The binder covers a surface of YdaF, a putative ribosomal N-acetyltransferase from Corynebacterium, where helices bearing nonpolar side chains lie beside β-strands and aspartate-containing loops. The binder is a nanobody of 120 residues, which meets this surface with its three complementarity-determining loops (CDR1 to CDR3) and part of its framework.

The target sequence is: MSVLLPDGTSVRLRPLRRKDGPQWCQLRILNEPFLRPVEPTLRGDWADSHTLWQWWQYYNQLRRSAKEGSTVALVIEVDGSFAGQLTLGNIQRGTAAECWLGYWVDAACTGRGVATAACALGTDYAFATLGLHRVTATYLPSNPASGKVLHRNGYREEGYLRGNLHIDGAWRDHYLVAQVAGEYGSTCVARLRRLGFVR

The starting nanobody is: EVQLLESGGGEVQPGGSLRLSCAASGFTFDVHMSSWYRQAPGKQREWVSVIAKSGKIWYAESVKGRFTISRDNAKNTLYLQMSSLRAEDTAVYYCARYYRRRGLIPEVSWGQGTLVTVKP

This is the structural model for those sequences.
């Protein structure tokens, strides 16, 4: 799954692999200033939660969840290099047929449309490959950049979640957004292409 | 060749102020993400403040309202204005540049550090 940005930059999604550990840890540590304020609260130092040992525990958990069909963890590659992660989580089948979408992108790659392109690829994967009916996401009011990415991809506001998650030391409100399969009659990537966000 | 040189450290009483400077060569601060980190004795290096290429600024919670990051693009210098200093601010302060070449793992360039000591 890949697209080109207007400047020729490649954005690709691929499965997370055990050997991604060193790059995952390095990027997570370097991006603490941008991730910690918007991610669930960790006790103690950020670095202590992003060691190779912590990576192996996390990867094993993701692998088990993937075998159960409840999670898909994907690497966001920019020009062939590890640049972030997109996760489709809490995948449900049957009458719900939905998942949650979350992502993070290396700050050195921001402002170039990478997150917008990655979100489109992940959303299209959920609908076309996983056969889901609905994809949800949340973002903090203090994180409007995430809101912009989701709205550009056709996610629509469905609610405001009071005290939704404990984020960086406090209970935080979130906007709830979603997209429903077939809502627009075209894929996210196709819509972004028409708007000039991808080639 | 990228070089970062911090200055302005020293001893200060609690409640005092210091201004740290970081002179850069081999790159310009206005085209890279730049930051201040600190490392207290026996602790891991921790981020203090970041200024993005766009000028957007972040502060660690422990320093919000007391520290101000800024840059002077004409002088190619990054600053950290510190006020209301406390004993827990005692650390070696480092200037850093975050850089990612296309297709490569990101790199961080560090300065030598400047010591700030807040006396009891």
């Amino acid at each position: 799954m890949s697209v080109l940005l207007p400047d020729g930059t490649s954005v690709r999604l691929r499965p997370l692999r055990r050997k991604d550990g060193p790059q995952w840890c390095q990027l997570r540590i370097l991006n603490e200033p941008f991730l910690r304020p918007v991610e669930p609260t960790l006790r103690g130092d950020w670095a202590d939660s992003h060691t190779l040992w912590q990576w192996w525990q996390y990867y094993n958990q993701l692998r088990r969840s993937a075998k159960e069909g409840s999670t898909v963890a994907l690497v966001i590659e920019v020009d062939g290099s590890f640049a972030g992660q997109l996760t489709l989580g809490n995948i449900q089948r049957g009458t719900a047929a939905e998942c949650w979408l979350g992502y993070w992108v290396d700050a050195a790659c921001t402002g170039r449309g990478v997150a917008t392109a990655a979100c489109a690829l992940g959303t299209d994967y959920a609908f076309a490959t996983l056969g889901l009916h609905r994809v949800t996401a949340t973002y903090l009011p203090s994180n409007p950049a995430s809101g912009k990415v989701l709205h550009r991809n056709g996610y629509r506001e469905e609610g405001y979640l009071r005290g939704n998650l404990h984020i960086d030391g406090a209970w935080r409100d979130h906007y709830l957004v979603a997209q429903v399969a077939g809502e627009y009659g075209s894929t996210c990537v196709a819509r972004l292409r028409r708007l000039g966000f991808v080639r | 060749e990228v070089q970062l040189l911090e200055s302005g450290g020293g001893e200060v009483q609690p409640g005092g102020s210091l201004r740290l400077s970081c002179a850069a060569s081999g790159f310009t601060f206005d085209v890279h993400m730049s930051s201040w980190y600190r490392q207290a004795p026996g602790k891991q290096r921790e981020w203090v403040s970041v200024i993005a290429k766009s000028g957007k600024i972040w502060y660690a919670e422990s320093v919000k309202g007391r520290f101000t990051i800024s840059r002077d693009n004409a002088k190619n210098t990054l600053y950290l204005q510190m006020s209301s200093l406390r004993a827990e601010d005692t650390a070696v302060y480092y200037c850093a540049r975050y850089y990612r070449r296309r297709g490569l793992i990101p790199e961080v360039s560090w300065g030598q550090g400047t010591l700030v000591t807040v006396k009891p």

All structures and binding outcomes described here are computed rather than measured. Residues are numbered sequentially along each chain, not by an antibody scheme. Each variant is made from the best design so far, called the working design, and is compared with it.

In the starting model, binder Met33, Trp47, Val50 and Trp58 gather around target Pro33 and Phe34. From CDR3, Tyr98 and Arg100 both reach target Asp106, while binder Pro106 and Val108 rest against target Leu27 and Leu30, respectively. Framework Gln44 adds a hydrogen bond to target Asp48.

The mutation A52L, in CDR2, leaves the nanobody a stronger predicted binder. Alanine has no consistent contact with the target, whereas leucine just reaches target Phe34. Elsewhere, binder His32 gains contact with target Ala108 and binder Tyr98 with target Leu27, while binder Arg100 loses a hydrogen bond to target Ser81 and binder Pro106 leaves target Leu27. A longer nonpolar side chain plausibly suits the neighbourhood of a phenyl ring, but the direct contact is so light that the wider adjustment may matter as much. A52L is carried forward.

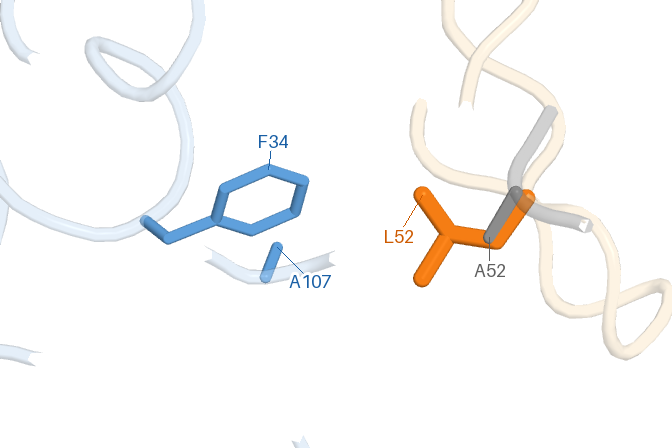
A52L is shown near target Phe34 and Ala107, with the old binder laid onto the new pose, the old side chain in gray, the new one in orange and target residues in blue. Each close-up shows one of several predicted models, with close polar atoms joined by dashes; the text follows the consensus of the predictions, so the two can differ.

The R100M variant, altered in CDR3, is predicted to bind far less strongly. Binder Arg100 forms a salt bridge with target Asp106, donates a hydrogen bond to the backbone of target Phe82, and lies against target Ala83 and Cys109. With methionine, the nanobody cannot be placed reliably on the target. Methionine is long and flexible but has neither a charge nor a side-chain hydrogen-bond donor, which suggests that nonpolar contact alone is not enough here. Arginine stays.

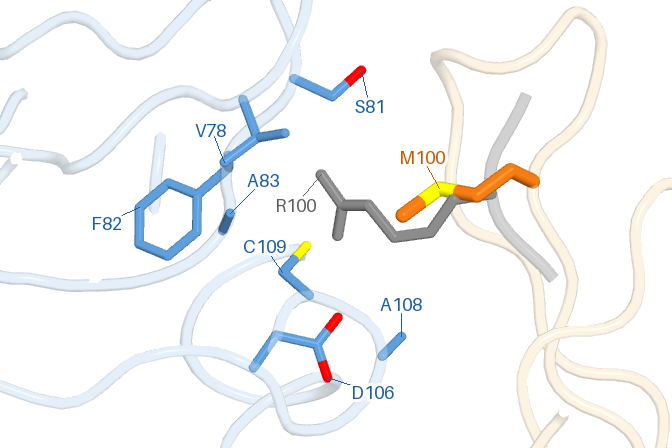
R100M is overlaid on the earlier pose, among target residues including Phe82, Ala83, Asp106 and Cys109.

I would call P106Y, also in CDR3, a heavy loss for predicted binding. In the working design, the backbone of binder Pro106 makes a hydrogen bond to target Gln26, but the tyrosine variant yields no dependable arrangement to compare with this. Proline restricts the backbone and takes up little room, so a large aromatic replacement may reshape the loop or crowd the interface. The mutation is set aside.

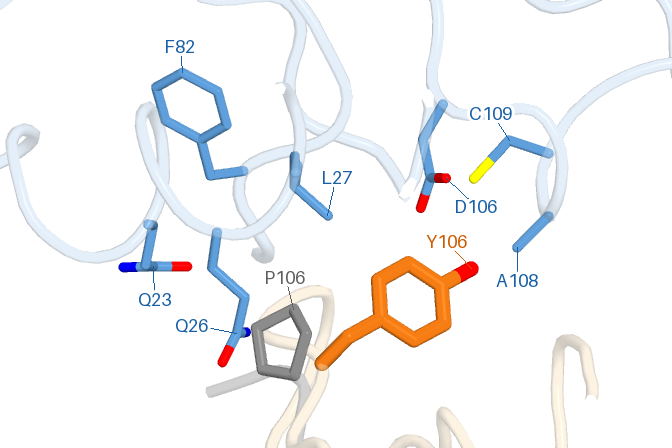
P106Y is superimposed on the earlier pose, near target Gln23, Gln26, Leu27 and Asp106.

Compared with the working design, the neighbouring mutation I105P produces tighter modelled binding. Isoleucine only grazes target Gln23, and proline is just as lightly in touch with target Ser81, so the residue's own contacts do not explain the gain. Binder Arg100, however, now also lies against target Ala108. One possibility is that a second consecutive proline holds CDR3 in a shape that presents its other side chains well. I105P joins A52L in the working design.

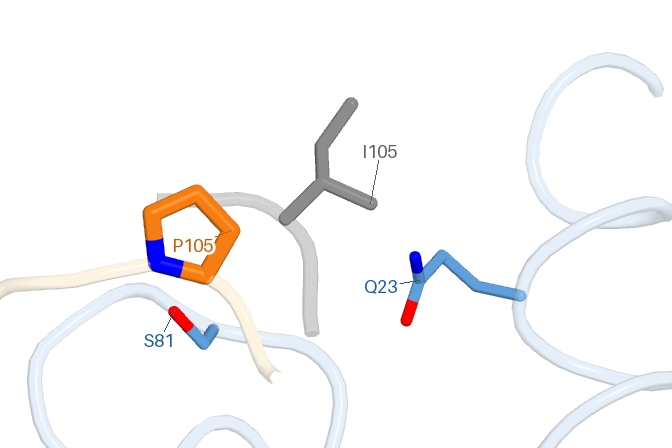
I105P is shown with target Gln23 and Ser81.

With W58L, in CDR2, the predicted complex seems much more loosely bound. The binder's tryptophan covers target Pro33 and Phe34, and once it becomes leucine the binding geometry is uncertain. An indole offers a broad, flat face to proline and phenyl rings. Leucine is also hydrophobic, but smaller and branched, so the result points to a need for area and shape as well as nonpolar character. Trp58 is retained.

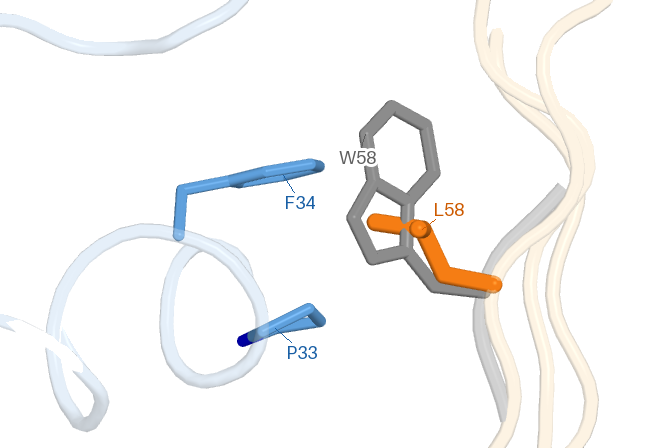
W58L is placed on the earlier pose, beside target Pro33 and Phe34.

V108L, near the end of CDR3, makes the nanobody a stronger binder in the prediction. Valine at this stage contacts target Gln26, whereas leucine spans both Gln26 and Leu30 on the target's helical surface. Its extra carbon probably supplies the reach for a nonpolar contact between the two leucines. Other contacts shift too: binder Gln44 gains a hydrogen bond to target Asp48 and binder Val50 meets target Phe34, while binder Tyr37 leaves target Ile29 and the backbone of binder Leu104 loses its hydrogen bond to target Ser81. The working design now carries A52L, I105P and V108L.

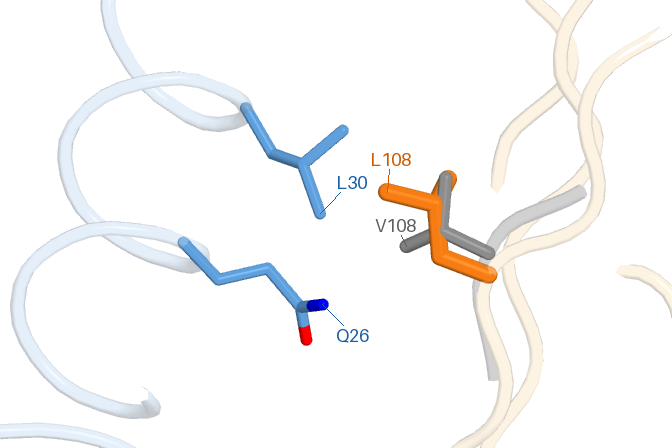
V108L is shown with target Gln26 and Leu30.

The H32Y variant, altered in CDR1, is expected to bind much less strongly. Binder His32 sits against target Ala108, and the tyrosine variant has no trustworthy placement. Tyrosine preserves a flat ring but is longer and lacks the ring nitrogens, so either its size or its polar pattern may be unsuitable. Histidine is kept.

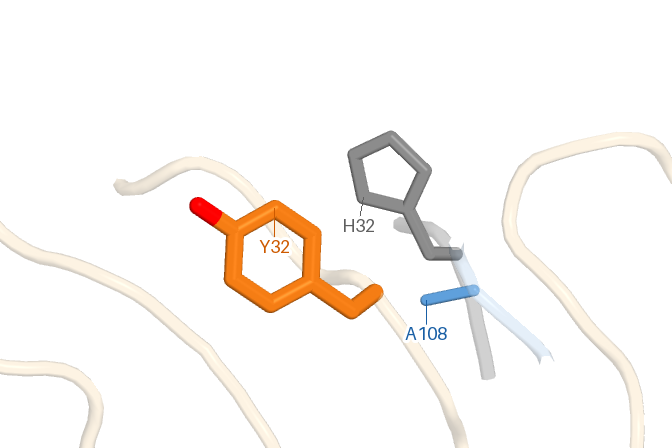
H32Y is shown beside target Ala108.

I would count P106Q as a large setback for computed binding. Binder Pro106 now rests against target Ser81, and with glutamine the model does not settle on a bound arrangement. A flexible polar side chain thus fares poorly where an aromatic one also does. Both remove the proline ring, which makes the loss of its compact shape or backbone restraint a reasonable shared explanation. The working design is unchanged.

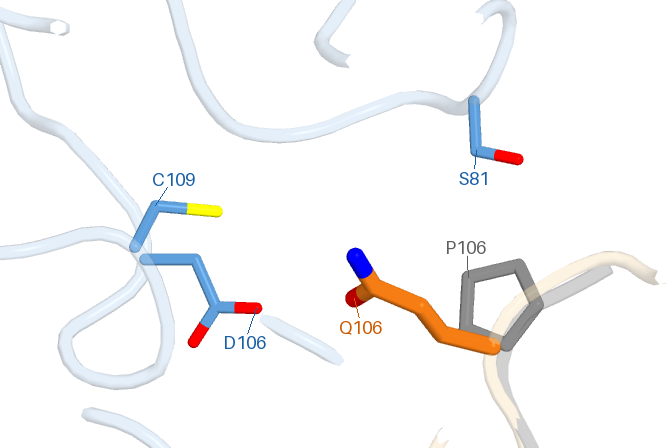
P106Q is overlaid on the earlier pose, with target Ser81, Asp106 and Cys109.

Relative to the working design, V50F in CDR2 produces far looser predicted binding. Binder Val50 touches target Pro33 and Phe34, but the phenylalanine variant cannot be positioned with confidence. The valine shares this small patch with binder Trp58, so a phenyl ring may simply have no room, however well its chemistry matches a nonpolar surface. Valine remains.

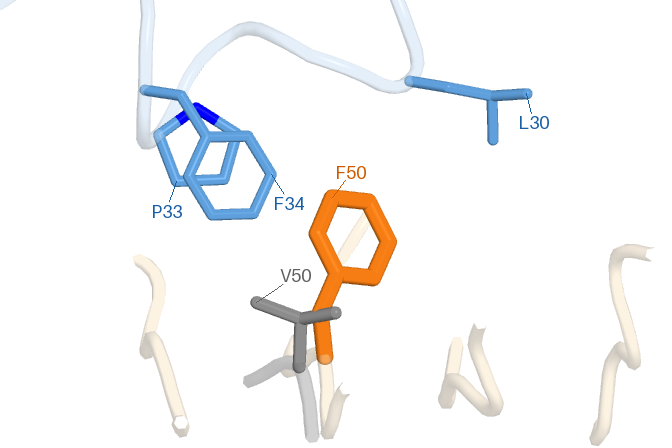
V50F is shown with target Leu30, Pro33 and Phe34.

With W58D, the modelled complex appears far more loosely bound. Where tryptophan lies across target Pro33 and Phe34, aspartate only brushes the proline. The hydrogen bond from binder Gln44 to target Asp48 also disappears, as does the contact of binder Pro106 with target Ser81. A short, charged side chain is costly to remove from water and covers little nonpolar surface. Together with W58L, this suggests that the position depends on a large ring, and the tryptophan stays.

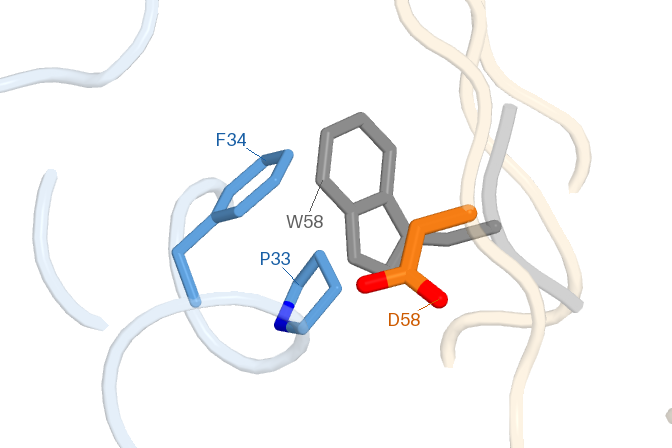
W58D is shown with target Pro33 and Phe34.

Y98M, in CDR3, leaves the nanobody a much weaker predicted binder. Binder Tyr98 contacts target Leu27, Leu30, Asp106 and Ala108, and also forms a hydrogen bond with that aspartate. No reliable complex emerges with methionine. Tyrosine seems suited to this boundary between nonpolar and acidic surface because it offers a ring to one and a hydroxyl to the other, and methionine has neither. The mutation is not adopted.

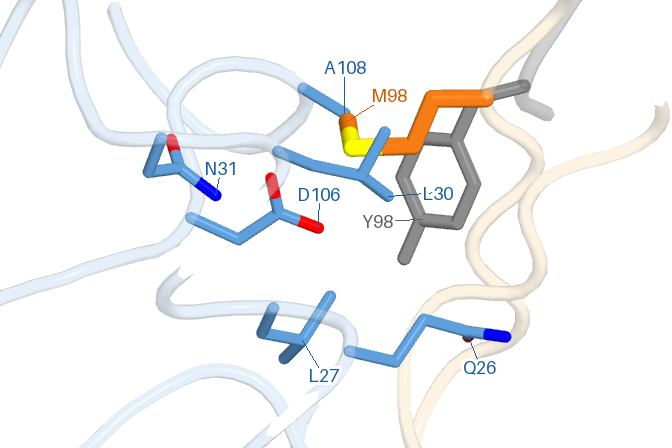
Y98M is superimposed on the earlier pose, among target residues including Leu27, Leu30, Asp106 and Ala108.

The P105Y variant is computed to bind far less strongly. Tyrosine makes fuller contact with target Ser81 than the binder's proline does, and binder Arg100 gains a hydrogen bond to the same serine, although binder Gln44 loses its bond to target Asp48. These changes do not readily account for so large a decline. Since proline outperforms both isoleucine and tyrosine here, its effect on loop shape may count for more than direct contact. Pro105 is retained.

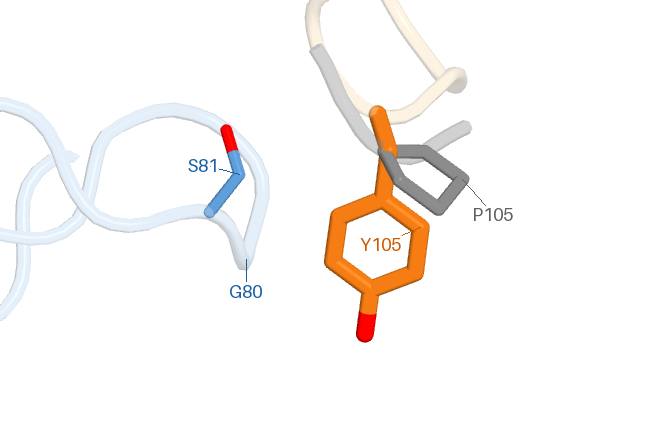
P105Y is shown with target Gly80 and Ser81.

I would call R100M, now made in the design carrying three mutations, a major loss for predicted binding. Here the binder's arginine forms hydrogen bonds to the backbone of target Ser81 and Phe82, lies against target Ala83, Ala108 and Cys109, and pairs with target Asp106. Methionine again leaves the placement of the nanobody unresolved. The gains at binder positions 105 and 108 apparently cannot make up for these interactions, and arginine is kept.

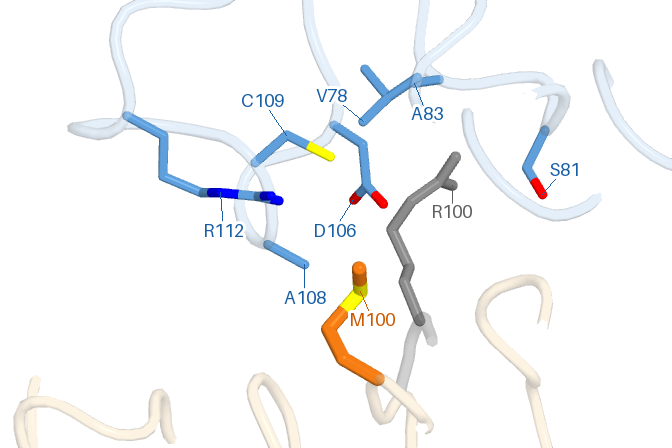
R100M is shown among target residues including Ser81, Ala83, Asp106, Ala108 and Cys109.

Set against the working design, R100K gives much looser modelled binding. Arginine's salt bridge and hydrogen bonds to the target backbone give way to a complex too uncertain to interpret. Lysine preserves the positive charge, so charge alone appears insufficient. The flat guanidinium group of arginine can donate hydrogen bonds across a wider span than lysine's single amine, which probably lets it engage target Asp106 and the nearby strand at once. Lysine is rejected.

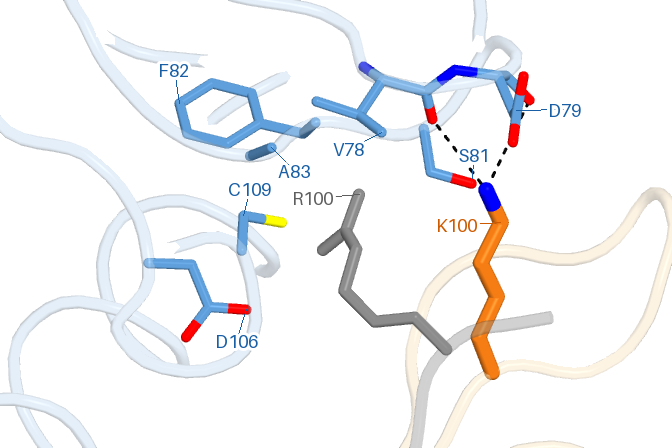
R100K is shown among target residues including Asp79, Ser81, Phe82 and Asp106.

With Y98H, the complex seems much more loosely bound in the prediction. Histidine keeps the hydrogen bond to target Asp106 and the contact with target Leu30, but loses tyrosine's packing against target Leu27, Asp106 and Ala108. A new contact between binder Met33 and target Leu30 does not compensate. Read alongside Y98M, this suggests that neither a hydrogen bond from a smaller ring nor a nonpolar chain can replace tyrosine's full coverage. Tyr98 stays.

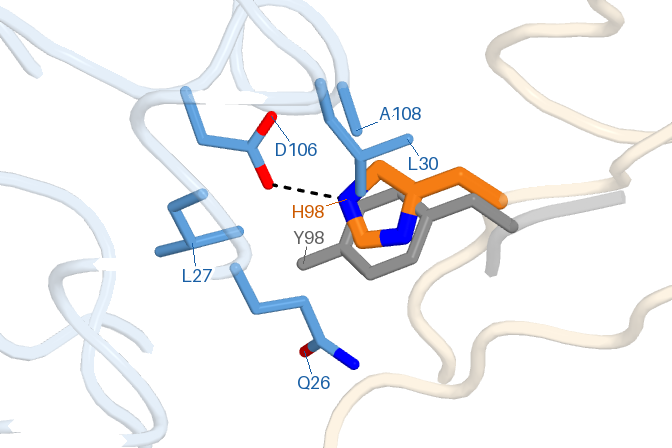
Y98H is shown with target Gln26, Leu27, Leu30, Asp106 and Ala108.

H32L is expected to leave the nanobody a far weaker binder. Histidine contacts target Ala108, whereas the leucine variant has no well-defined position on the target. That modest contact does not explain the size of the effect. Because tyrosine also fares poorly, the compact, polar imidazole ring may fit this spot or support the surrounding loops in a way that neither replacement does. His32 is retained.

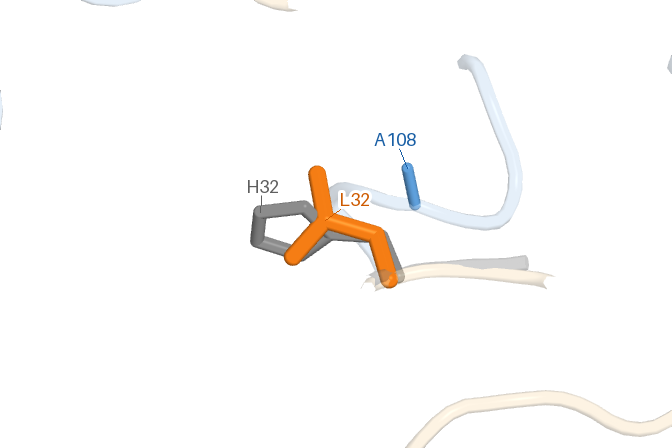
H32L is placed on the earlier pose, beside target Ala108.

The R100F variant is predicted to bind much less strongly. Arginine links target Asp106 with the backbone of target Ser81 and Phe82, and no credible bound geometry is found with phenylalanine. A phenyl ring is flat, like a guanidinium group, but lacks its charge and hydrogen-bond donors. Taken with methionine and lysine, this implies that length, charge and planarity are each inadequate alone. The mutation is discarded.

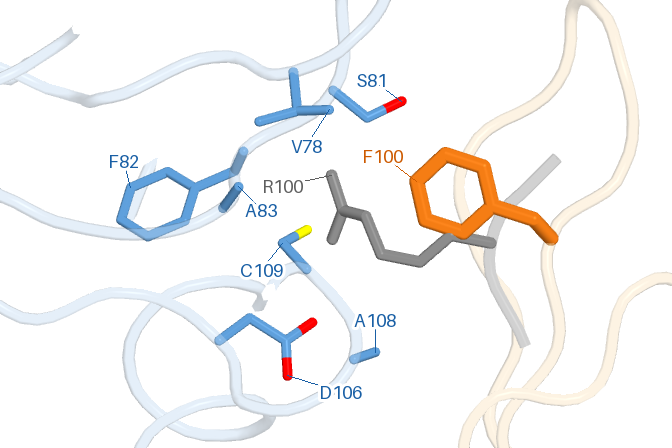
R100F is shown among target residues including Ser81, Phe82, Ala83 and Asp106.

The best design overall carries A52L, I105P and V108L. Its predicted binding is far better than that of the starting nanobody, although the modelled interface is only moderately confident. In this model, binder Leu52 lies against target Phe34 and Ala107, and binder Arg102 forms a salt bridge with target Asp79 and a hydrogen bond with target Thr9.

Its sequence is: EVQLLESGGGEVQPGGSLRLSCAASGFTFDVHMSSWYRQAPGKQREWVSVILKSGKIWYAESVKGRFTISRDNAKNTLYLQMSSLRAEDTAVYYCARYYRRRGLPPELSWGQGTLVTVKP

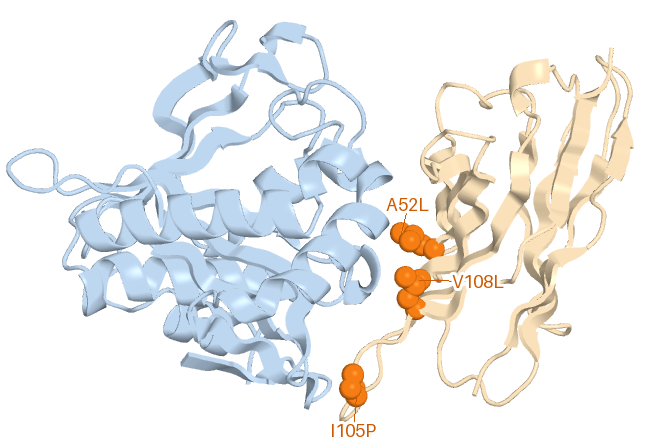
The whole final complex is shown with the target in pale blue, the binder in pale orange and the side chains that differ from the start as orange spheres.

The predictions favor a binder that holds two parts of this target together. Around target Asp106, they favor arginine at binder position 100, which joins a salt bridge to hydrogen bonds with the strand backbone, and tyrosine at 98, which bonds to the aspartate while covering target Leu27 and Leu30. Around target Pro33 and Phe34, they favor nonpolar binder side chains of matched size: a broad tryptophan at 58, a small valine at 50 and leucine over alanine at 52. Supporting these are the binder's leucine at 108, long enough to reach target Leu30, its histidine at 32, and its prolines at 105 and 106, which may steady CDR3. Binder Gln44, Trp47, Met33 and Arg102 also make contact, but their importance is untested. The changes to avoid are shrinking the aromatic side chains at binder positions 58 and 98, putting large rings at 50, 105 or 106, and replacing His32 or Arg100, even when the substitute preserves a ring or a charge.